The target was a transglycosylase SLT domain-containing protein from a Chloroflexota bacterium, possibly a single domain of it. Its site combined aromatic and charged helical residues with nearby loops, and the binder was a nanobody.

Target: MVLAEPRLREVLRAAGWPRSELDNAVTIAFHESRWNPRAINSDDPSGGSYGLFQINGWWKYFGEDEVGERFDPVLAVRPLYNARYALRIWRKSGWKPWSTKRFI

Starting nanobody: QVQLQESGGGLVQAGESLRLSCAASGGSLSGSTSGWFRQAPGKEREFVASITSSGSTSYAMDFVKGRFTISRDNSKNTLYLQMNSLKPEDTAVYYCAARLLVEEDGEEVFKPYWGQGTQVTVSS

Predicted structure:
Amino acid sequence: MVLAEPRLREVLRAAGWPRSELDNAVTIAFHESRWNPRAINSDDPSGGSYGLFQINGWWKYFGEDEVGERFDPVLAVRPLYNARYALRIWRKSGWKPWSTKRFI
Amino acid sequence: QVQLQESGGGLVQAGESLRLSCAASGGSLSGSTSGWFRQAPGKEREFVASITSSGSTSYAMDFVKGRFTISRDNSKNTLYLQMNSLKPEDTAVYYCAARLLVEEDGEEVFKPYWGQGTQVTVSS
Repeated sequence: MVLAEPRLREVLRAAGWPRSELDNAVTIAFHESRWNPRAINSDDPSGGSYGLFQINGWWKYFGEDEVGERFDPVLAVRPLYNARYALRIWRKSGWKPWSTKRFI
Repeated sequence: QVQLQESGGGLVQAGESLRLSCAASGGSLSGSTSGWFRQAPGKEREFVASITSSGSTSYAMDFVKGRFTISRDNSKNTLYLQMNSLKPEDTAVYYCAARLLVEEDGEEVFKPYWGQGTQVTVSS
């Protein structure tokens, strides 16, 4: 079920996104998934892209090293889980992992 | 064209050594984690070793303990895996994987890439 923007903002706040980045995160999630928490793109040879922020399966393998927690693609369709994991990535690298940053 | 290209595989006897190379082109290895994986026939791809942008290394403990060393030469944009004391159980296709810093639409982004693989075969 695609989220409405108010619900998405609730999820982002609950995940701990800083207020200053909420508009950016809403925009990135729109261009990544159209706010569909169940979006999956399996065309990616690195194991797919999952959920609101289209988090790449690469993080399943390297997430522990990079951000202290392995990405779990089974949980990735849960809005809060995906938004929390995206925040871990953002705190490490900013928006560089998302080519959709060109829209913010 | 952005790619990772493995080389250095081959057929060796048990106890021998091989050094695998993974050359990155069109994007930089520095700035993110890179690593090696392997896949034996009929099995899922499994983690072997990784090296972070700061040079910290991690290894799959149970089967590579003390025998394999990952390294990176940023000046050559190349990732290495030194494999010593090889065993028949190490037979697999070895893949490098990395997020490369690439330029896309005038902006720098990190994008994940996998190499095509290099076969390592260890006979007893």

The target site included W58, W59, Y61 and F62, the acidic pair D65 and E66, and a stretch from S93 to K101. Numbering is sequential along each chain and follows no antibody scheme. Every structure and binding effect described here was computed rather than measured. Each trial modified the best design so far, called the reference.

In trial 1, predicted binding with R99K worsened. In the starting design, R99 of CDR3 lay against target W58 and W59, whereas the lysine variant could not be placed reliably. Arginine's flat guanidinium group may have suited those rings better than lysine's amine.

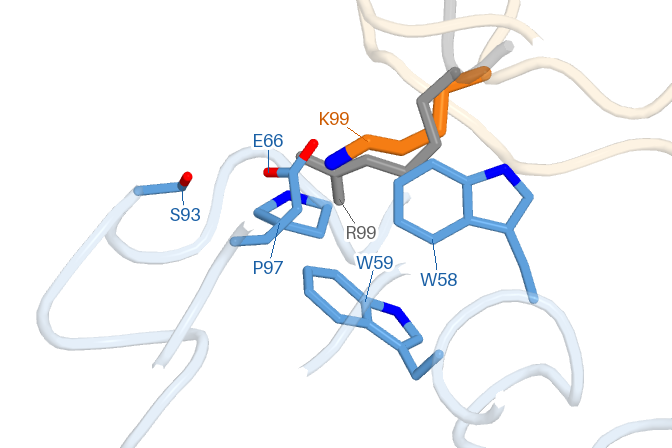
R99K, with the old side chain in gray, the new one in orange, and target residues including W58 and W59 in blue. Only one of the repeated predictions is pictured each time, with dashes for its possible hydrogen bonds; only those that persist from model to model count as bonds in the text.

In trial 2, R99W left the modelled interaction about as strong, and the reference stayed. Tryptophan kept both aromatic partners and reached target N56. Elsewhere, binder T33 lost its backbone hydrogen bond to target E66 and binder E107 its salt bridge to target K101, perhaps offsetting the added packing.

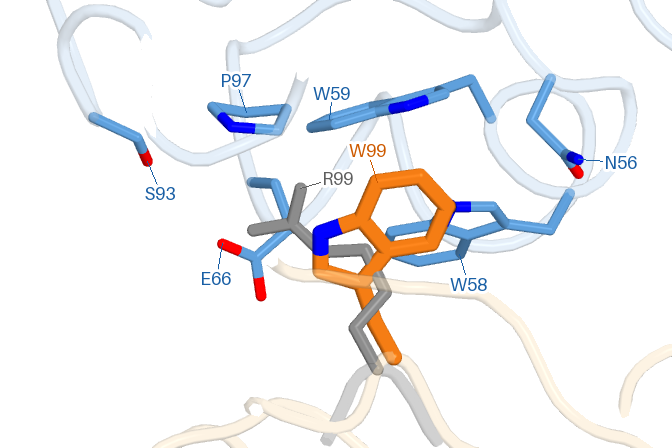
R99W beside target N56, W58 and W59.

Trial 3 concerned P112F. It helped predicted binding and became the reference. Like proline, this CDR3 phenylalanine met target N56 and W58, but its larger ring plausibly covered them better. Framework F47 also reached target Y61, while binder A97 left target F62 and binder T33 lost its backbone bond to target E66.

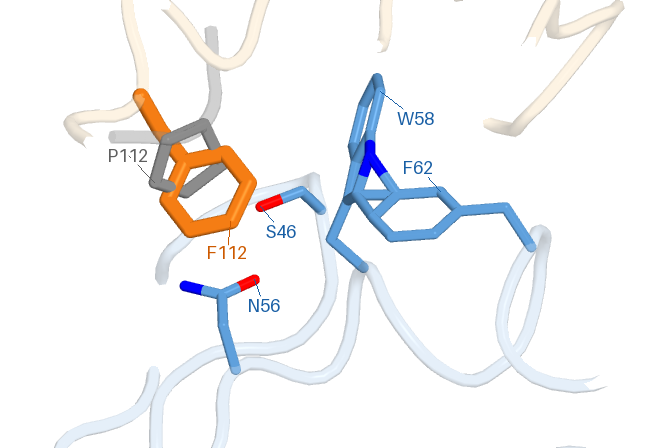
P112F among target S46, N56, W58 and F62.

With S56R+S58T in trial 4, computed binding held steady, and neither mutation was kept. Of these CDR2 serines, S56 had no lasting contact and S58 only grazed target D65. Arginine formed a salt bridge and threonine a hydrogen bond with that aspartate, gains possibly cancelled by the cost of shedding water.

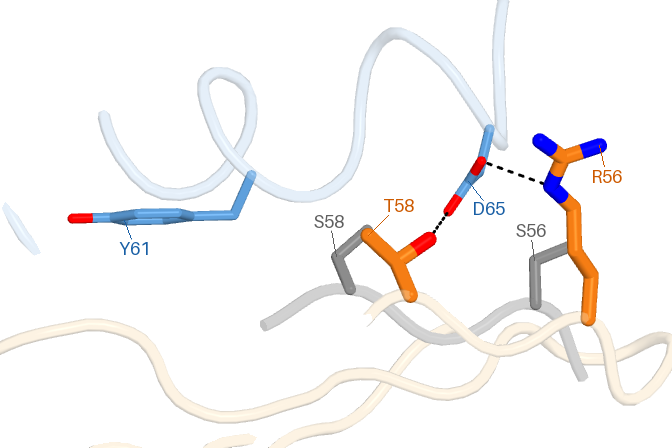
S56R+S58T near target Y61 and D65.

With S56T+S58I applied in trial 5, binding was predicted to be enhanced, and the pair entered the reference. Binder T56 brushed target D65, while binder I58 settled against target F62. Hydrophobic cover for that ring was a likely benefit, although neither mutation was tested alone.

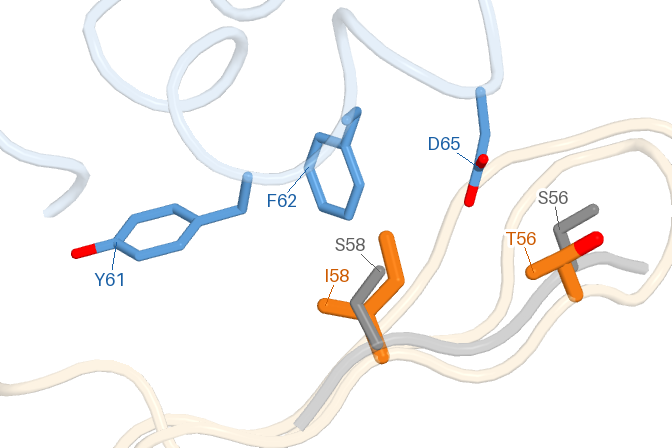
S56T+S58I with target Y61, F62 and D65.

Modelled binding with T56R+V109G worsened in trial 6. Binder R56 made a salt bridge to target D65, and binder T52 gained a hydrogen bond to it. In CDR3, however, valine had rested against target S99 and K101, whereas glycine only skimmed target K96 and K101. Lost packing and a looser loop may have outweighed the polar gains.

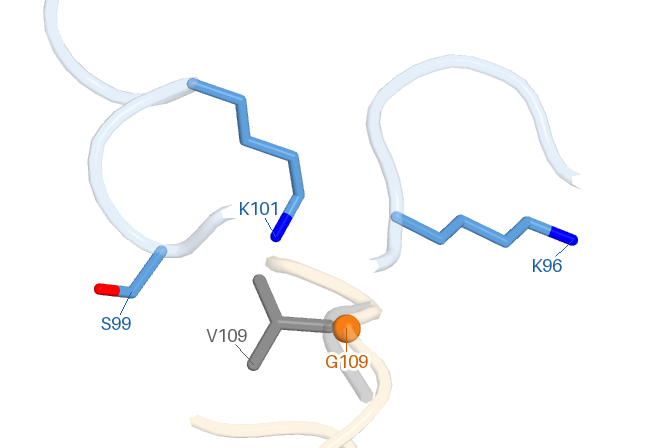
V109G beside target K96, S99 and K101.

Under T33L in trial 7, the predicted strength of the interaction was essentially undisturbed, so threonine stayed. This CDR1 residue had contacted target W58 and F62 and hydrogen-bonded to target E66. Leucine touched all three plus target W59, apparently trading the hydrogen bond for packing of similar value.

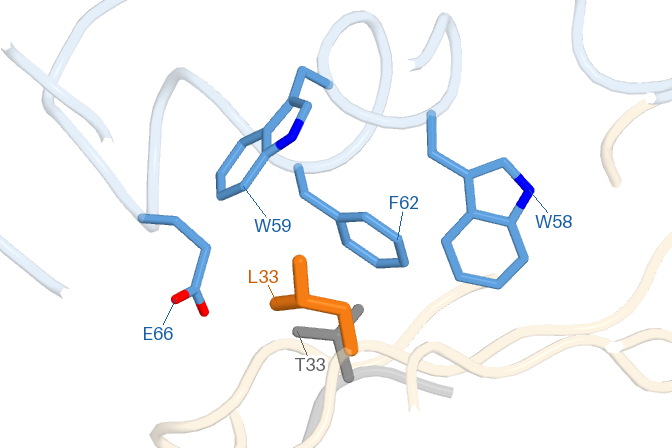
T33L among target W58, W59, F62 and E66.

Trial 8 turned to E108W+F110W in CDR3. The pair hurt computed binding. Binder W108 kept the backbone hydrogen bond to target K101 but lacked glutamate's salt bridge to target K96. Binder W110 preserved phenylalanine's contacts with target K96 and P97 and added target S93. The missing charge pair may have mattered, but contacts also changed elsewhere, including loss of the one between binder F47 and target Y61.

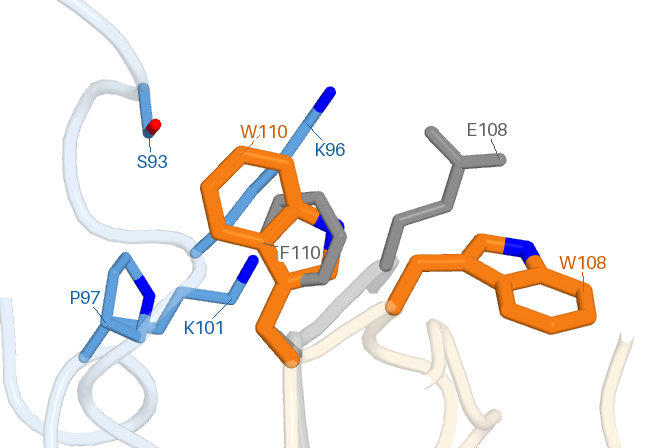
E108W+F110W with target S93, K96, P97 and K101.

With F110L in trial 9, predicted binding weakened. Leucine retained the main-chain hydrogen bond with target K96 and still lay against target K96 and P97, although binder A97 lost touch with target W58. The local contacts did not explain the decline, though an aromatic face may have fitted this loop better.

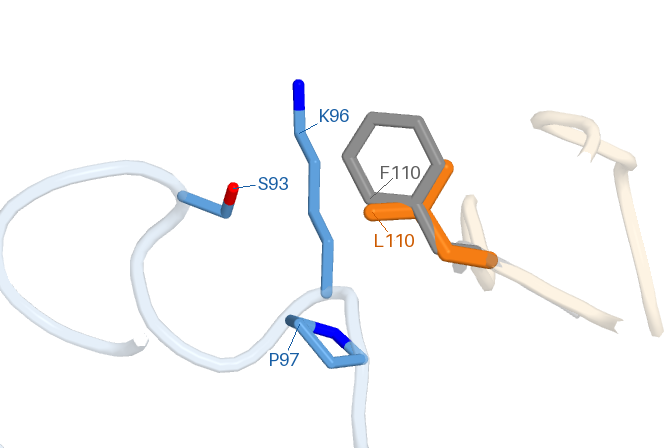
F110L near target S93, K96 and P97.

With L101W applied in trial 10, expected binding was greatly reduced. The CDR3 leucine had made only glancing contact with target K96, and the tryptophan variant gave no trustworthy binding arrangement. The bulky indole might have crowded the interface or disturbed the loop.

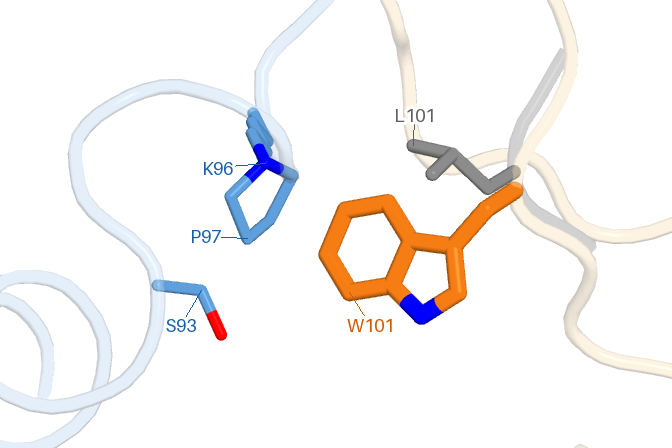
L101W shown with target S93, K96 and P97.

Computed binding with S32G+E104V improved in trial 11, and both mutations joined the reference. Position 32 in CDR1 had no persistent target contact before or after, and position 104 in CDR3 gave up a faint one with target S99. Meanwhile, CDR2 residues T52, S54 and T56 all gained hydrogen bonds to target D65. The benefit seemed indirect, perhaps arising from loop shape, and could not be assigned to either mutation.

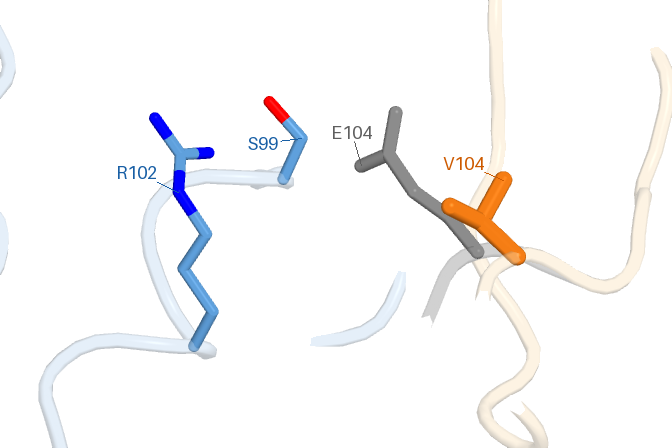
E104V near target S99 and R102.

Due to T52S in trial 12, the modelled interaction was severely undermined. Serine still touched target D65 but lost threonine's hydrogen bond to it, suggesting that the methyl group had helped orient the hydroxyl. Binder I58 also left target F62, and binder V109 left target K101. New contacts, including a salt bridge from binder R99 to target E66, evidently did not compensate.

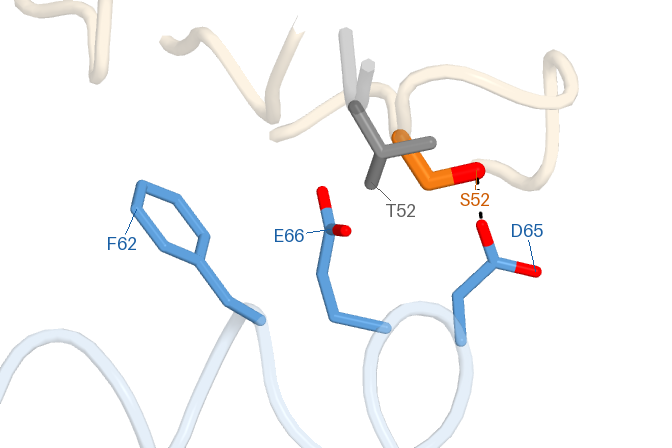
T52S beside target F62, D65 and E66.

Next came S50Y+E108Q, in trial 13. It hurt predicted binding badly. In CDR2, S50 had scarcely reached target W58, while tyrosine met target F62 and hydrogen-bonded to target D65 and the backbone of target Y61. Yet binder T52 and S54 lost their bonds to that aspartate. Binder Q108 kept its backbone bond to target K101 but lost the salt bridge to target K96. Either disruption could have contributed.

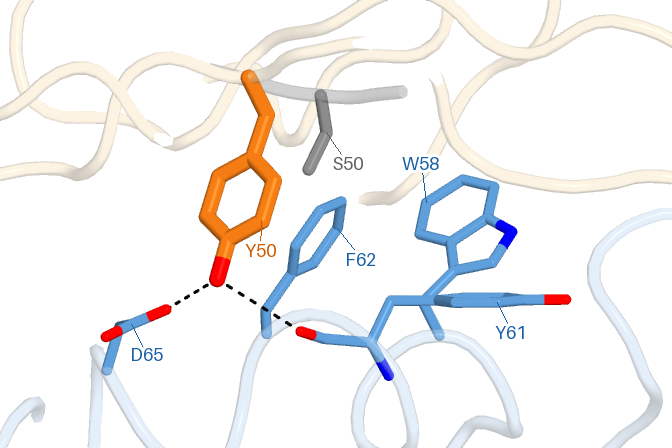
S50Y among target W58, Y61, F62 and D65.

With S34Y+A98F in trial 14, computed binding weakened sharply. Both small residues, in CDR1 and CDR3 respectively, had lightly touched target W58. No dependable complex emerged with the two rings in their place, possibly because there was too little room for one or both.

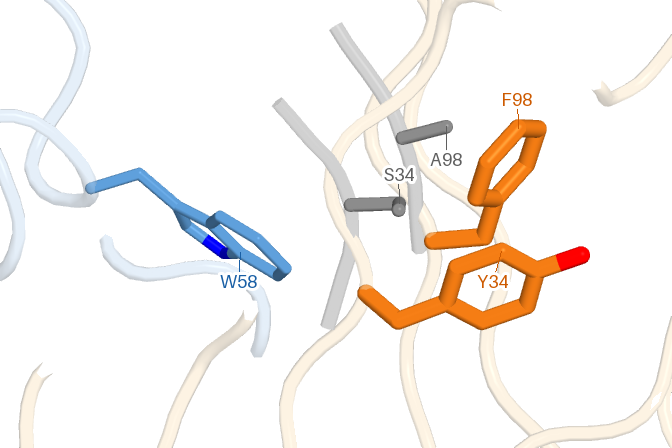
S34Y+A98F beside target W58.

With T52L+T56D applied in trial 15, binding was predicted to be much reduced. Both binder threonines had hydrogen-bonded to target D65. Leucine offered only packing against target D65 and E66, the new aspartate made no stable contact, and binder S54 lost its bond too. Removing hydroxyls while placing a negative charge near an acidic patch probably dismantled the network.

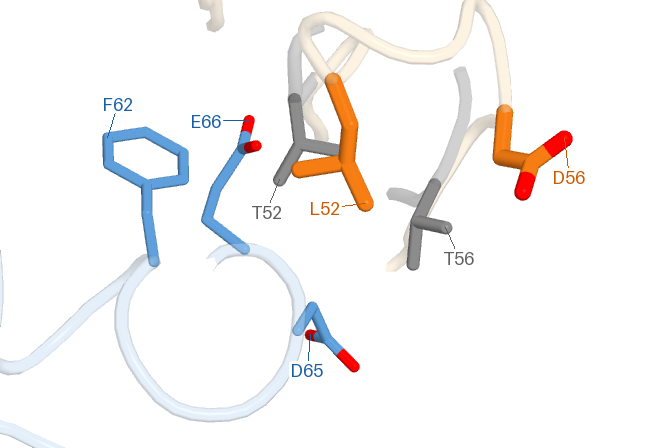
T52L+T56D with target F62, D65 and E66.

Modelled binding with T33A+F112P worsened greatly in trial 16. Binder T33 and F112 had both leaned on target W58 and F62, with the threonine also bonding to target E66 and the phenylalanine reaching target N56. The variant had no reliable placement. Undoing the earlier phenylalanine gain likely contributed, but alanine's share remained unknown.

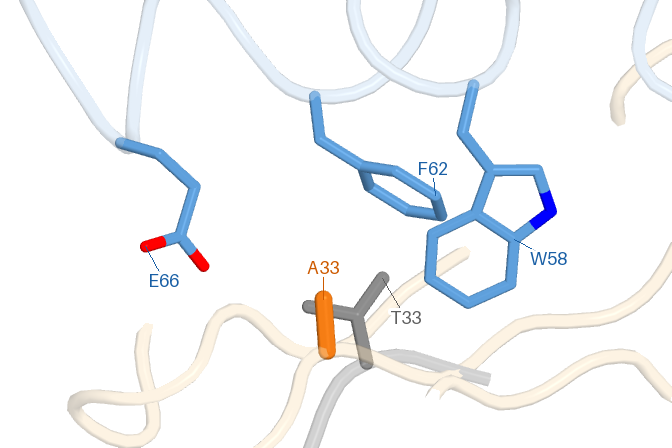
T33A near target W58, F62 and E66.

Due to R99P+V109F in trial 17, the predicted interaction was heavily undermined. Proline contacted target W58 instead of arginine's partners, target W59 and F62, while phenylalanine added target S99 to valine's contact with target K101. The nanobody shifted on the site, and binder T52 lost its bond to target D65. Proline's backbone constraint may have reshaped CDR3, although the added ring could also have been responsible.

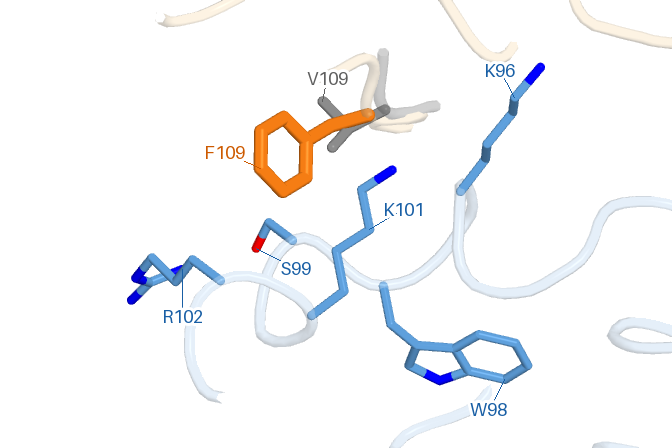
V109F with target residues including K96, S99 and K101.

The best design was therefore the reference from trial 11, carrying S32G+S56T+S58I+E104V+P112F. Its predicted binding was far better than that of the start, with moderate confidence in the modelled interface.

Final nanobody: QVQLQESGGGLVQAGESLRLSCAASGGSLSGGTSGWFRQAPGKEREFVASITSSGTTIYAMDFVKGRFTISRDNSKNTLYLQMNSLKPEDTAVYYCAARLLVEVDGEEVFKFYWGQGTQVTVSS

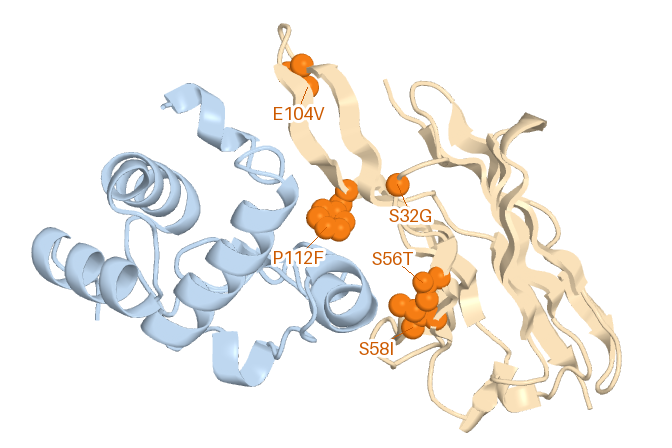
The final complex, with the target in pale blue, the binder in pale orange and side chains that differ from the start as orange spheres.

Overall, the predictions favored a binder that covered the target's aromatic patch around W58 and F62. That meant an aromatic ring at binder position 112, a broad, flat group such as arginine's at 99, threonine or leucine at 33 and probably a hydrophobic side chain at 58, supported by framework F37 and F47. Target D65 was best served by small hydroxyl-bearing residues at binder positions 52, 54 and 56, especially threonine at 52. Along target K96 to K101, the favored binder offered acidic E107 and E108, nonpolar V109 and aromatic F110.

The predictions argued against lysine at binder position 99, tryptophan at 101, leucine at 110 and serine at 52. Less directly, paired mutations warned against large rings at binder positions 34, 50 and 98, proline at 99, glycine at 109, an acid at 56 and loss of the charge at 108. Added contacts did not improve computed binding when they came at the expense of the hydrogen bonds around target D65.